# Nanobody mutations against an Alcaligenaceae monooxygenase

The target is antibiotic biosynthesis monooxygenase from Alcaligenaceae.

Target sequence: MFVNLIYFPEIKKGKEEAFLAWFDESNRRLSSFPGFVRRTLLEPVSAGQYVGLIEHASKKTFMDMHHSPTQAELRMLGRSIFDGEPDPQFYEIVRGV

Starting nanobody (both chains are numbered sequentially): QVQLVETGGGLVQAGGSLRLSCAASGRTFSIATMAWFRQAPGTEREFVALINRDGSTKYADSVKGRFVISRDNDKNMAYLQMNSLKSEDTAIYYCGAGIYDAFGYGYHEFYYKYWGQGTQVTVSS

Modelled complex:
């Protein structure tokens, strides 16, 4: 199983509700792609960044979604929300239930 | 469809310079970001530099101040000027093209949909 942990940059002042709505809309639109498993937003317990936890069946299914016009449109809409760019990191699950 | 061809690799002494070129053809108006990655034997392909359509750039820490990426949108070319070359710079250099806004993914090879075949750079001491 292929995992993308997205470390979101600082949210522009007054844009937190827009960010949450944007993540929910991203979930709605991206959940229909082949290989979709789950998308989860993590709020920091202390000071820190929101983290998106994105799970896909494989690297290939993630890349197909990532290269789609749908994903590109969502990235464009996200530009107005952040001071900076996300920092995606990639993993494979090697242990779990 | 986009095709990429790298040129300009070769053998150079440490402290020397090389300029790599990447010629893009096909549906080049769709290219949002061009980048250089490199791969030494026994390693993963690593990010070197990227340039967006608006001319903004990013560099790996290991090459900052020595390498300069540039782009000629009219000629569909990207260039990598490599100065003060070190033996650690020895690698196959690949040109990559992404067709959508990178939005933080430009450091990762997954973002780039199209790749050239690579050009060898060898830095001798």
């Amino acid at each position: 199983m292929f995992v993308n942990l997205i470390y979101f940059p600082e949210i522009k002042k007054g844009k937190e509700e827009a960010f949450l709505a944007w993540f929910d809309e991203s979930n709605r639109r991206l959940s229909s792609f082949p290989g979709f498993v789950r998308r989860t937003l993590l709020e920091p317990v202390s000071a820190g960044q929101y983290v998106g936890l994105i799970e896909h069946a494989s690297k290939k299914t993630f890349m197909d979604m990532h290269h789609s016009p749908t994903q590109a449109e969502l990235r464009m809409l996200g530009r107005s929300i952040f001071d900076g760019e996300p920092d995606p990191q990639f993993y494979e699950i090697v242990r779990g239930v | 469809q986009v095709q990429l061809v790298e040129t300009g690799g070769g053998l150079v002494q440490a402290g020397g310079s090389l300029r790599l070129s990447c010629a893009a053809s096909g549906r080049t108006f769709s290219i949002a970001t061009m980048a250089w990655f490199r791969q030494a034997p026994g390693t993963e392909r690593e990010f070197v530099a990227l340039i967006n359509r608006d001319g903004s750039t990013k560099y790996a820490d290991s090459v900052k101040g020595r390498f300069v990426i540039s782009r000629d949108n009219d000629k569909n070319m990207a260039y990598l000027q490599m100065n003060s070359l070190k033996s650690e710079d020895t690698a196959i250099y690949y040109c990559g093209a992404g067709i959508y806004d990178a939005f933080g993914y430009g450091y990762h090879e997954f973002y780039y949909k199209y790749w050239g075949q690579g050009t060898q750079v060898t830095v001798s001491s």

All structures and binding effects described here come from a predictive model, and none is a laboratory measurement.

## Trial 1: Y100G, A102G, F103I

In the binder's CDR3 loop, Tyr100 rests on target Ala72, Ala102 grazes target Arg75, and Phe103 packs against target Arg75, Gly78, Arg79, Phe82 and Pro86. For these mutations, the model expects binding to fall sharply. No reliable complex emerges, perhaps because two rings are lost while glycines loosen the loop. The starting design stays.

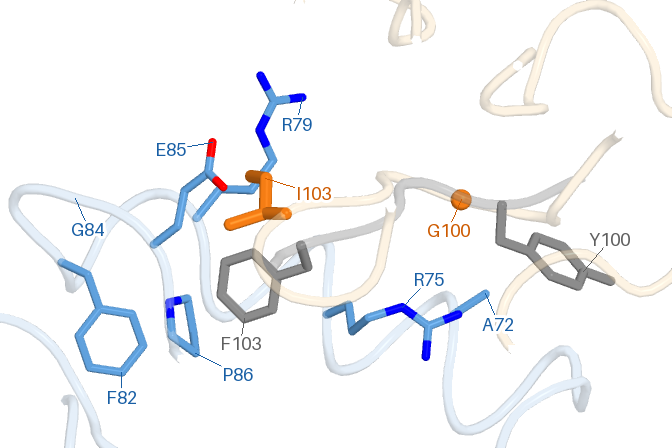
F103I and Y100G near target Ala72, Arg75 and Phe82, with old side chains gray, new ones orange and target residues blue. Here and below, any dashes link polar atoms that lie close in one sampled model; the discussion ignores those that don't recur across predictions.

## Trial 2: Y100L, Y105E, H108P

Besides Tyr100, this changes binder Tyr105, which hydrogen-bonds to target Asn4 and packs against target His66, Pro88 and Phe90, and binder His108, which hydrogen-bonds to target Pro88's backbone. The variant is predicted to bind much more loosely and is dropped. Glutamate may suit this largely nonpolar patch poorly, and proline cannot donate a hydrogen bond.

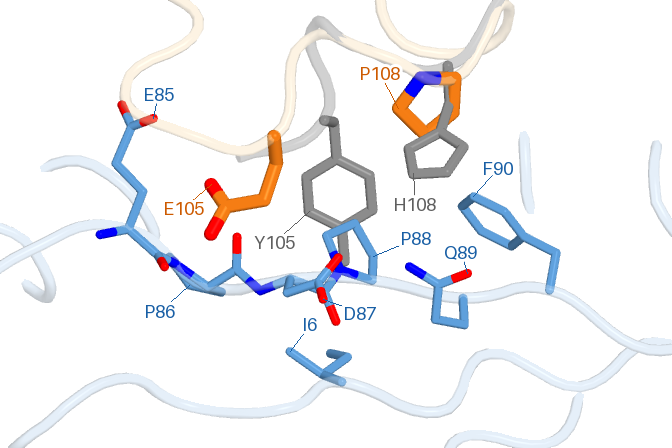
Y105E and H108P overlaid on the earlier pose, near target Pro88 and Phe90.

## Trial 3: Y100L, F110V, K113M

Binder Tyr100 touches target Ala72, Phe110 lies against target Met63 and Phe90, and Lys113 skims target His67. Judged against the starting design, these mutations improve predicted binding, and all are kept.

Val110 additionally reaches target Lys59 and Phe62, Leu100 and Met113 both pack against target His67, and binder Glu109 gains a salt bridge to target Lys59. A smaller residue at 110 may let the loop settle closer, though no mutation is tested alone.

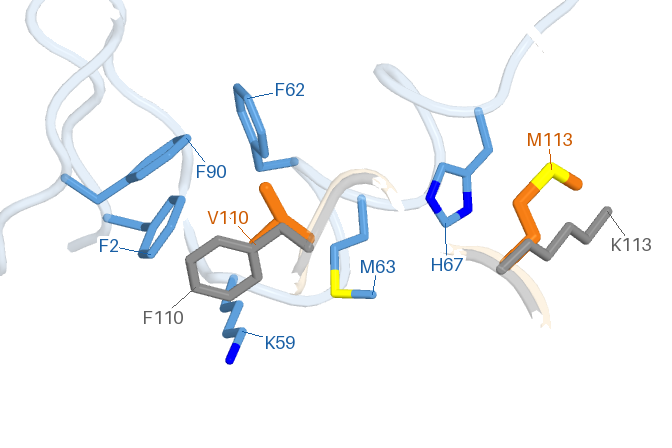
F110V and K113M near target Lys59, Phe62, Met63 and His67.

## Trial 4: F103A, V110P

Binder Phe103 covers the target's Arg75–Pro86 patch, and Val110 makes a backbone hydrogen bond to target His67. Given these mutations, the binder is expected to bind far worse, so neither is kept. Alanine gives up most of the packing surface, and proline may distort the backbone.

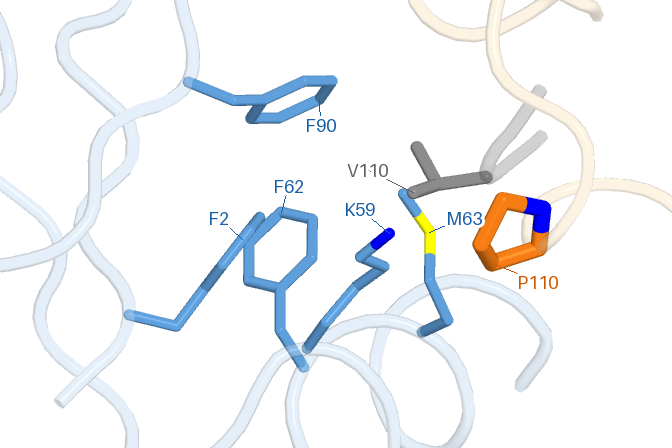
V110P near target Phe62, Met63 and Phe90.

## Trial 5: A102G, F103M

Binder Ala102 only brushes target Arg75, while Phe103 packs beside it. For this pair, the model expects binding to drop steeply, and it is discarded. A flexible methionine next to a glycine may not hold the shape that the ring provides.

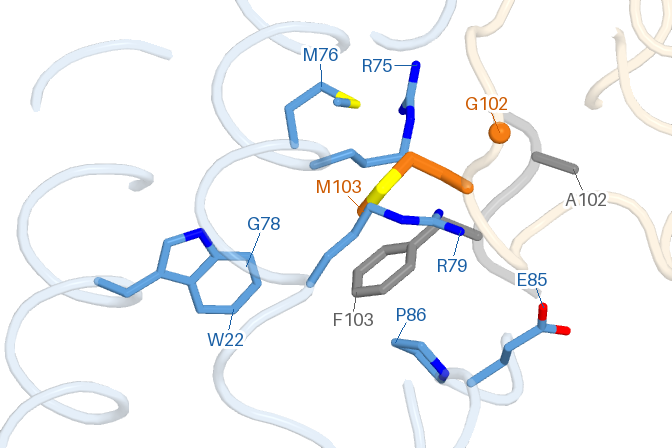
F103M and A102G near target Arg75, Arg79 and Pro86.

## Trial 6: F103A, Y105W, H108D

Binder Phe103 lies against target Pro86, while Tyr105 and His108 share target Pro88 and Phe90. The prediction is much looser binding, with no dependable placement, and the set is rejected. Lost packing at 103, crowding at 105 or new charge at 108 could each contribute.

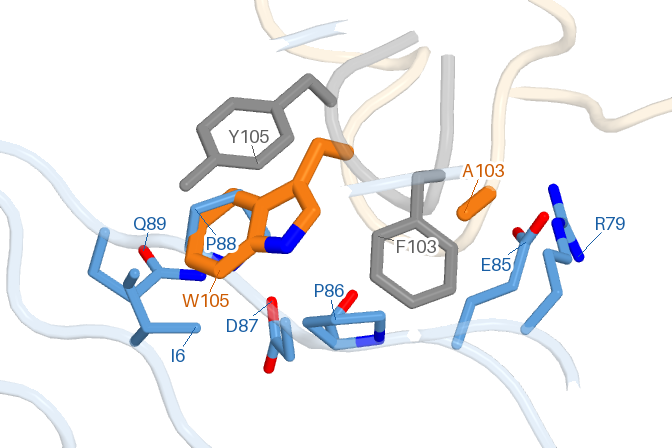
Y105W and F103A overlaid on the earlier pose, near target Pro86 and Pro88.

## Trial 7: F103Y, Y105D, Y111F

Binder Phe103 and Tyr105 flank target Pro86 and Pro88, and Tyr111 hydrogen-bonds through its backbone to target His67. Against the best design so far, these mutations greatly diminish predicted binding and are dropped. Aspartate on the nonpolar patch is a plausible cause, since the other two only add or remove a hydroxyl.

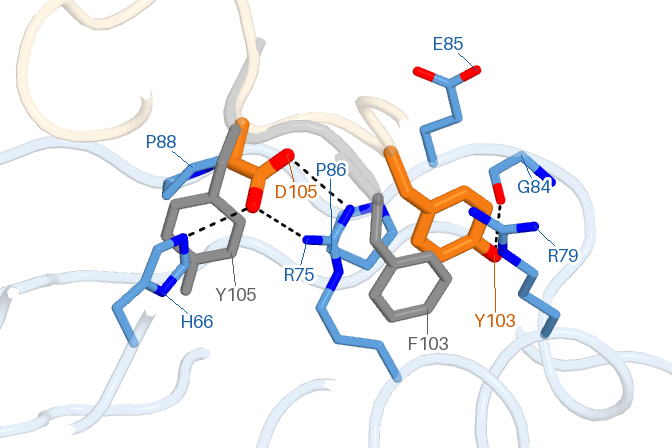
F103Y and Y105D near target His66, Arg75 and Pro88.

## Trial 8: G104F, Y111E

Binder Gly104 sits lightly against target Glu85, Pro86 and Pro88, and Tyr111 meets target His67. With these mutations, the binder is predicted to bind far worse, and neither stays. There may be no room for a ring at 104, though the added charge could also matter.

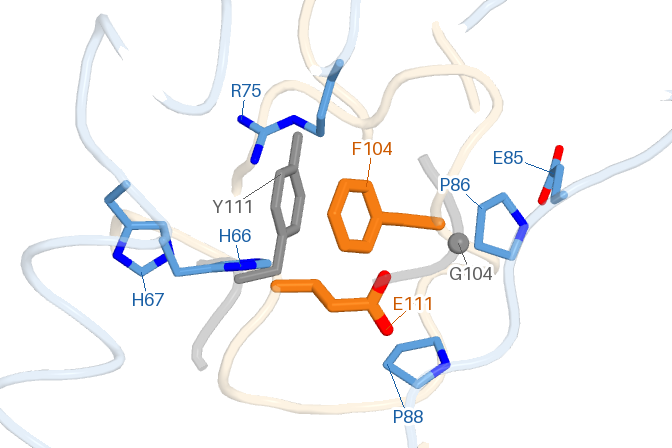
G104F and Y111E near target His67, Glu85 and Pro86.

## Trial 9: G104W, V110I

Binder Gly104 is changed again, with Val110, which contacts target Lys59, Phe62, Met63 and Phe90. The model expects binding to fall sharply, so the pair is discarded. Position 110 has already held a larger phenylalanine, which points to bulk at 104 as the likelier problem.

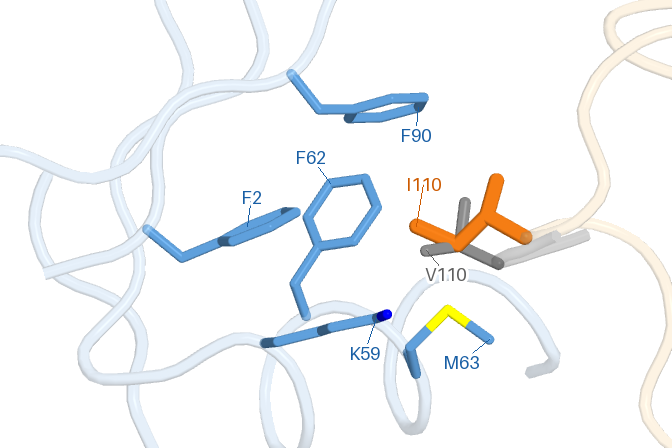
V110I near target Lys59, Met63 and Phe90.

## Trial 10: G98S, Y111H

Binder Gly98 has no lasting target contact, and Tyr111 makes its backbone bond to target His67. This variant is predicted to bind more tightly and becomes the best design so far.

His111 keeps that bond and adds one to target His66. Binder Ala102 and Gly104 gain backbone hydrogen bonds to target Arg75 and Glu85, respectively, although Leu100 leaves target His67 and Phe103 leaves target Gly78. The new bonds may explain the gain. Ser98 stays clear of the target, so any contribution from it is probably indirect.

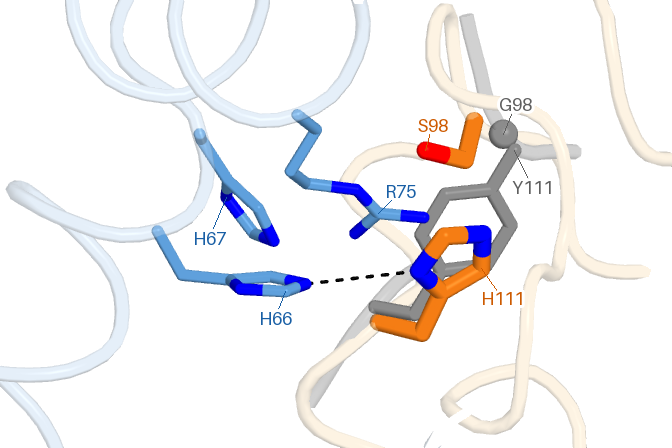
Y111H and G98S with target His66, His67 and Arg75.

## Trial 11: I99V, A102P

Binder Ile99 makes no persistent target contact, while Ala102's backbone bonds to target Arg75. Judged against the best design so far, these mutations leave predicted binding about the same, and they are not adopted. Pro102 loses the bond, binder Leu100 trades target Ala72 for His67, and Phe103 regains target Phe82. These shifts may roughly cancel.

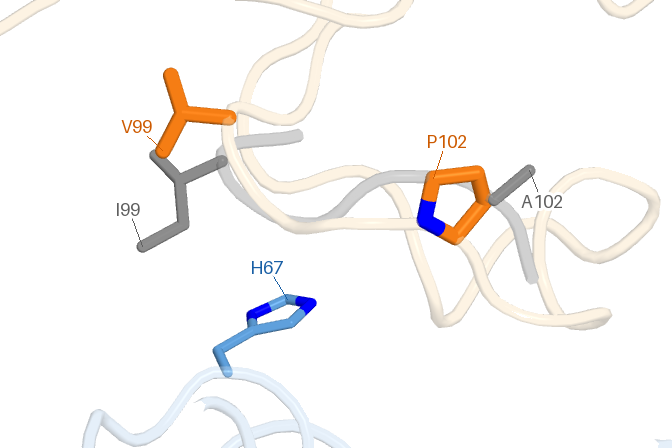
A102P and I99V with target His67.

## Trial 12: L100Y, V110F, H111Y

Binder Leu100 packs against target His66, Ala72 and Arg75, Val110 sits by target Met63, and His111 bonds to target His66. If given these three starting residues back, the binder is predicted to bind worse, so they are not kept.

Tyr100 contacts target His67, Ser68 and Ala72, and Phe110 swaps target Phe62 for Phe2. The His66 bond disappears, as do the backbone bonds from binder Ala102 and Gly104. These losses plausibly outweigh a restored salt bridge between binder Lys58 and target Glu85.

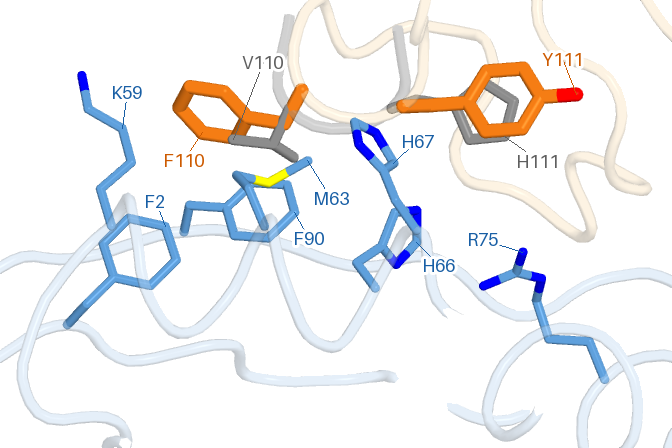
V110F and H111Y near target Phe2, Met63 and His66.

## Trial 13: L100N, D101S, F103W

Binder Leu100 lies against target Ala72, Asp101 forms a salt bridge with target Arg79, and Phe103 now touches target Arg79, Glu85 and Pro86. The model expects a steep fall in binding, and the set is dropped. Serine cannot keep the salt bridge and asparagine offers less nonpolar surface, so tryptophan need not be the cause.

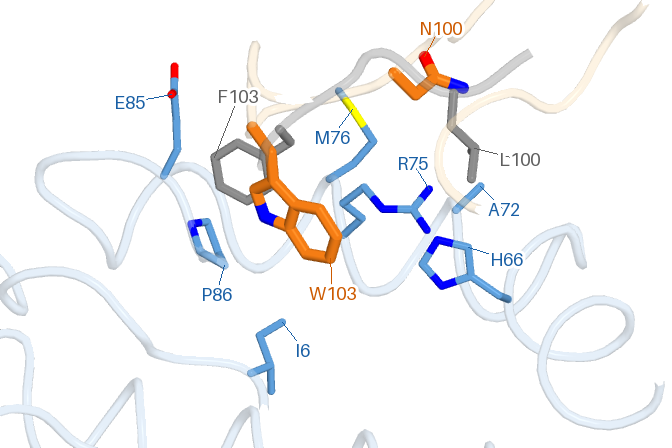
F103W and L100N near target Ala72, Arg75 and Pro86.

## Trial 14: L100Y, F103W, Y105I

Binder Leu100 and Phe103 are changed along with Tyr105, which hydrogen-bonds to target Asn4 and packs against target His66, Pro88 and Phe90. The result is predicted to bind more tightly, and all three are carried forward.

Trp103 spreads across target Arg75, Gly78, Arg79, Phe82, Glu85 and Pro86, adding a backbone bond to Arg75. Ile105 keeps tyrosine's packing without the Asn4 bond, which suggests that nonpolar contact is what matters there. Tyr100 meets target His67, Ser68 and Ala72, and binder Lys58 pairs with target Glu85 again. The broader ring at 103 is a plausible contributor, but its effect is not isolated.

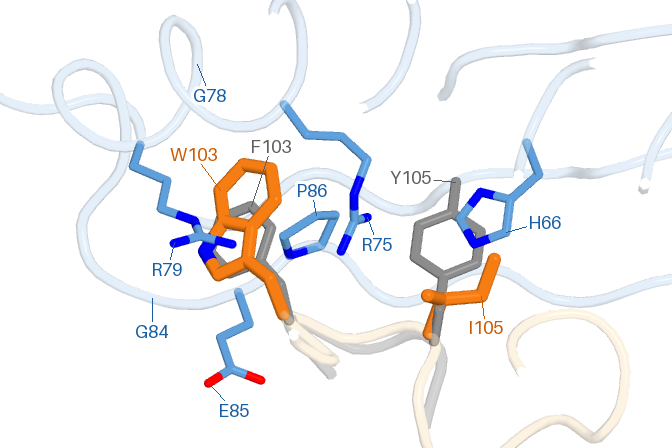
F103W and Y105I near target His66, Arg75, Arg79 and Pro86.

## Trial 15: D101A, W103D

Binder Asp101 pairs with target Arg79, and Trp103 covers the neighboring patch. Compared with the best design so far, these mutations severely weaken predicted binding and are rejected. Moving the acid to 103 apparently cannot replace both salt bridge and ring, and may bring it too near target Glu85.

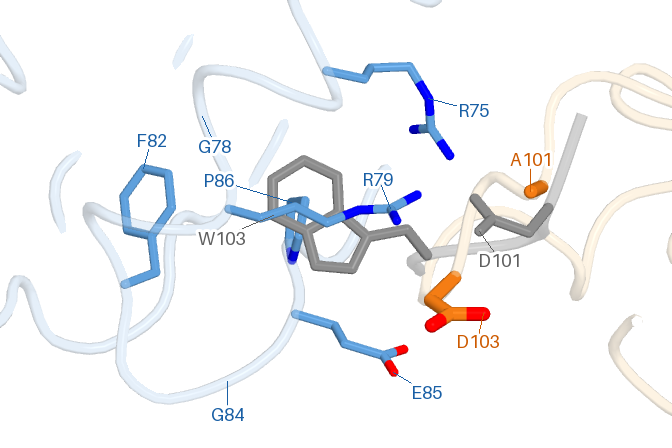
W103D and D101A overlaid on the earlier pose, near target Arg79 and Glu85.

## Trial 16: K58Y, D101T, W103Y

Binder Lys58, in CDR2, pairs with target Glu85, while Asp101 and Trp103 engage target Arg75 and Arg79. With these mutations, binding is expected to be far worse, and none is kept. Removing two salt bridges while shrinking the ring could account for this.

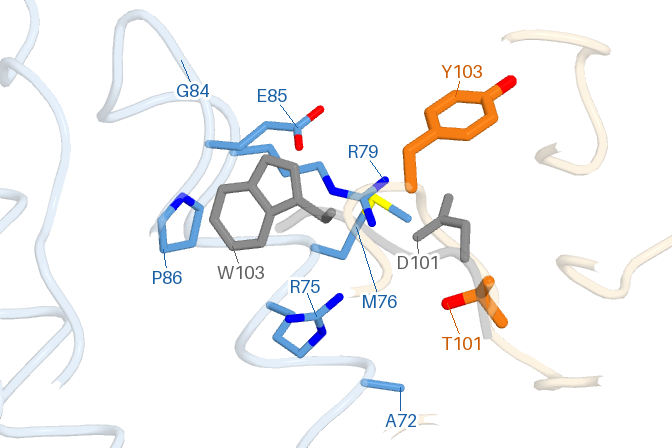
W103Y and D101T overlaid on the earlier pose, near target Arg75, Arg79 and Glu85.

## Trial 17: K58R, W103F, H111Y

Binder Lys58 and Trp103 both contact target Glu85, and His111 bonds to target His66. The model expects binding to fall sharply, so the set is discarded. The contacts do not explain so large a drop: arginine keeps the charge, and earlier designs accommodate Phe103 and Tyr111.

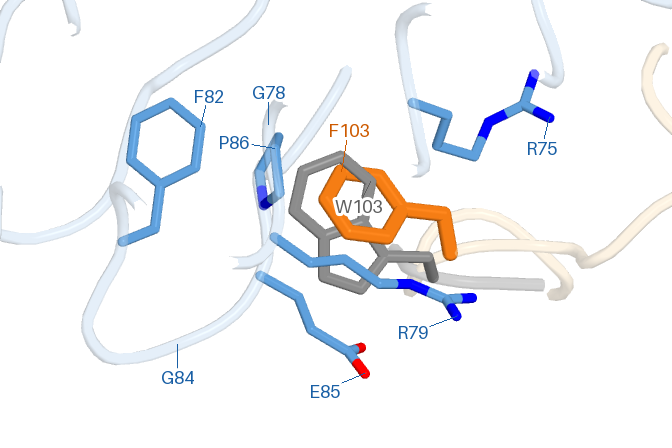
W103F near target Arg75, Phe82 and Pro86.

## Trial 18: W103D, I105Y, M113D

Binder Trp103 covers the Arg75–Pro86 patch of the target, Ile105 sits on target Pro88 and Phe90, and Met113 rests against target His67. Much looser binding is predicted, and the mutations are dropped. Tyr105 has been tolerated before, so trading two packing residues for aspartates is the likelier cause.

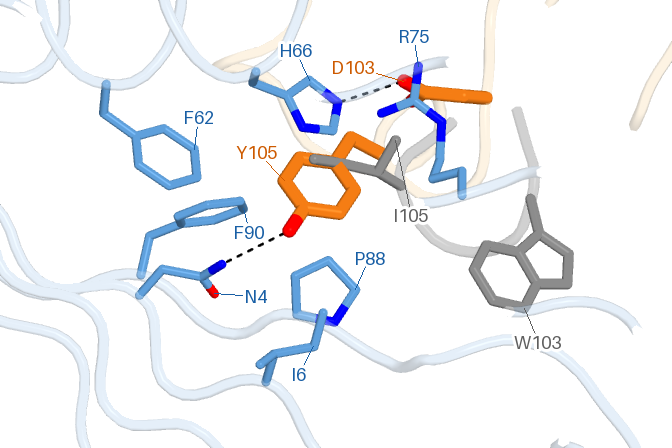
I105Y and W103D near target His66, Arg75 and Phe90.

## Trial 19: D101E, E109Y, Y112H

Binder Asp101 and Glu109 form salt bridges with target Arg79 and Lys59, respectively, and Tyr112 grazes target Met63 and His67. Judged against the best design so far, these mutations greatly reduce predicted binding and are not kept. Tyrosine removes one charge pair, and the longer glutamate may misalign the other.

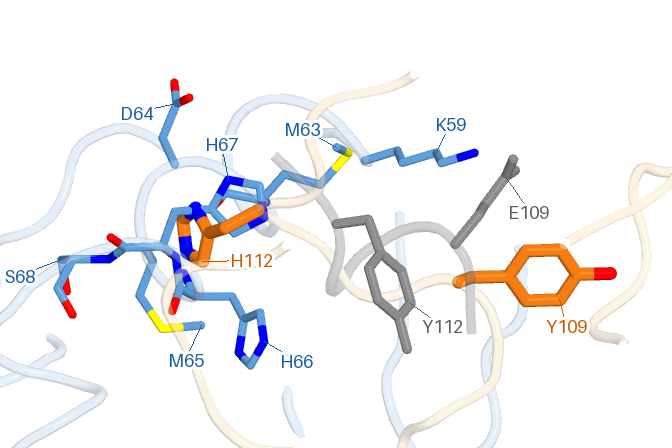
Y112H and E109Y overlaid on the earlier pose, near target Lys59, Met63 and His67.

## The best design

The design from trial 14 is the best overall, with a confidently modelled interface and far better predicted binding than the start. Its net mutations are G98S, F103W, Y105I, F110V, Y111H and K113M.

Final sequence: QVQLVETGGGLVQAGGSLRLSCAASGRTFSIATMAWFRQAPGTEREFVALINRDGSTKYADSVKGRFVISRDNDKNMAYLQMNSLKSEDTAIYYCGASIYDAWGIGYHEVHYMYWGQGTQVTVSS

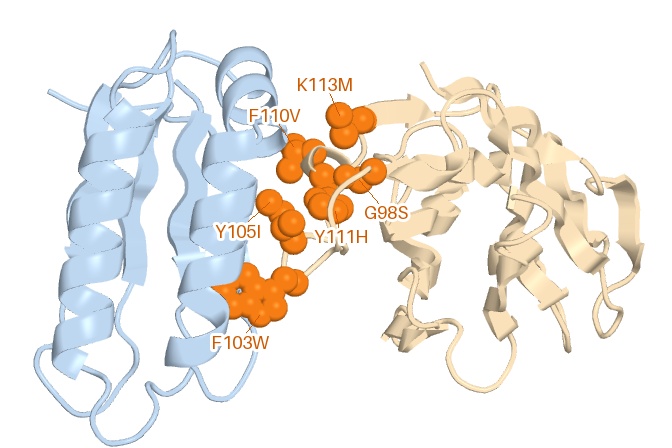
The final complex, with the target pale blue, the binder pale orange and side chains that differ from the start as orange spheres.

## What this target wants

The predictions favor a CDR3 that packs at three sites: a large aromatic at binder 103 over target Arg75, Arg79, Phe82 and Pro86; isoleucine or tyrosine at 105 against target Pro88 and Phe90; and valine at 110 by target Met63. Tyrosine or leucine at 100 and methionine at 113 add packing around target Ala72 and His67.

They also favor keeping binder Asp101, Glu109 and Lys58 opposite target Arg79, Lys59 and Glu85, respectively, with binder His108 bonding to target Pro88's backbone and binder His111 to target His66.

They disfavor bulk at binder 104, non-aromatic residues at 103, acids at 105 and any replacement of Asp101. Every trial combines mutations, so these preferences are inferred from combinations.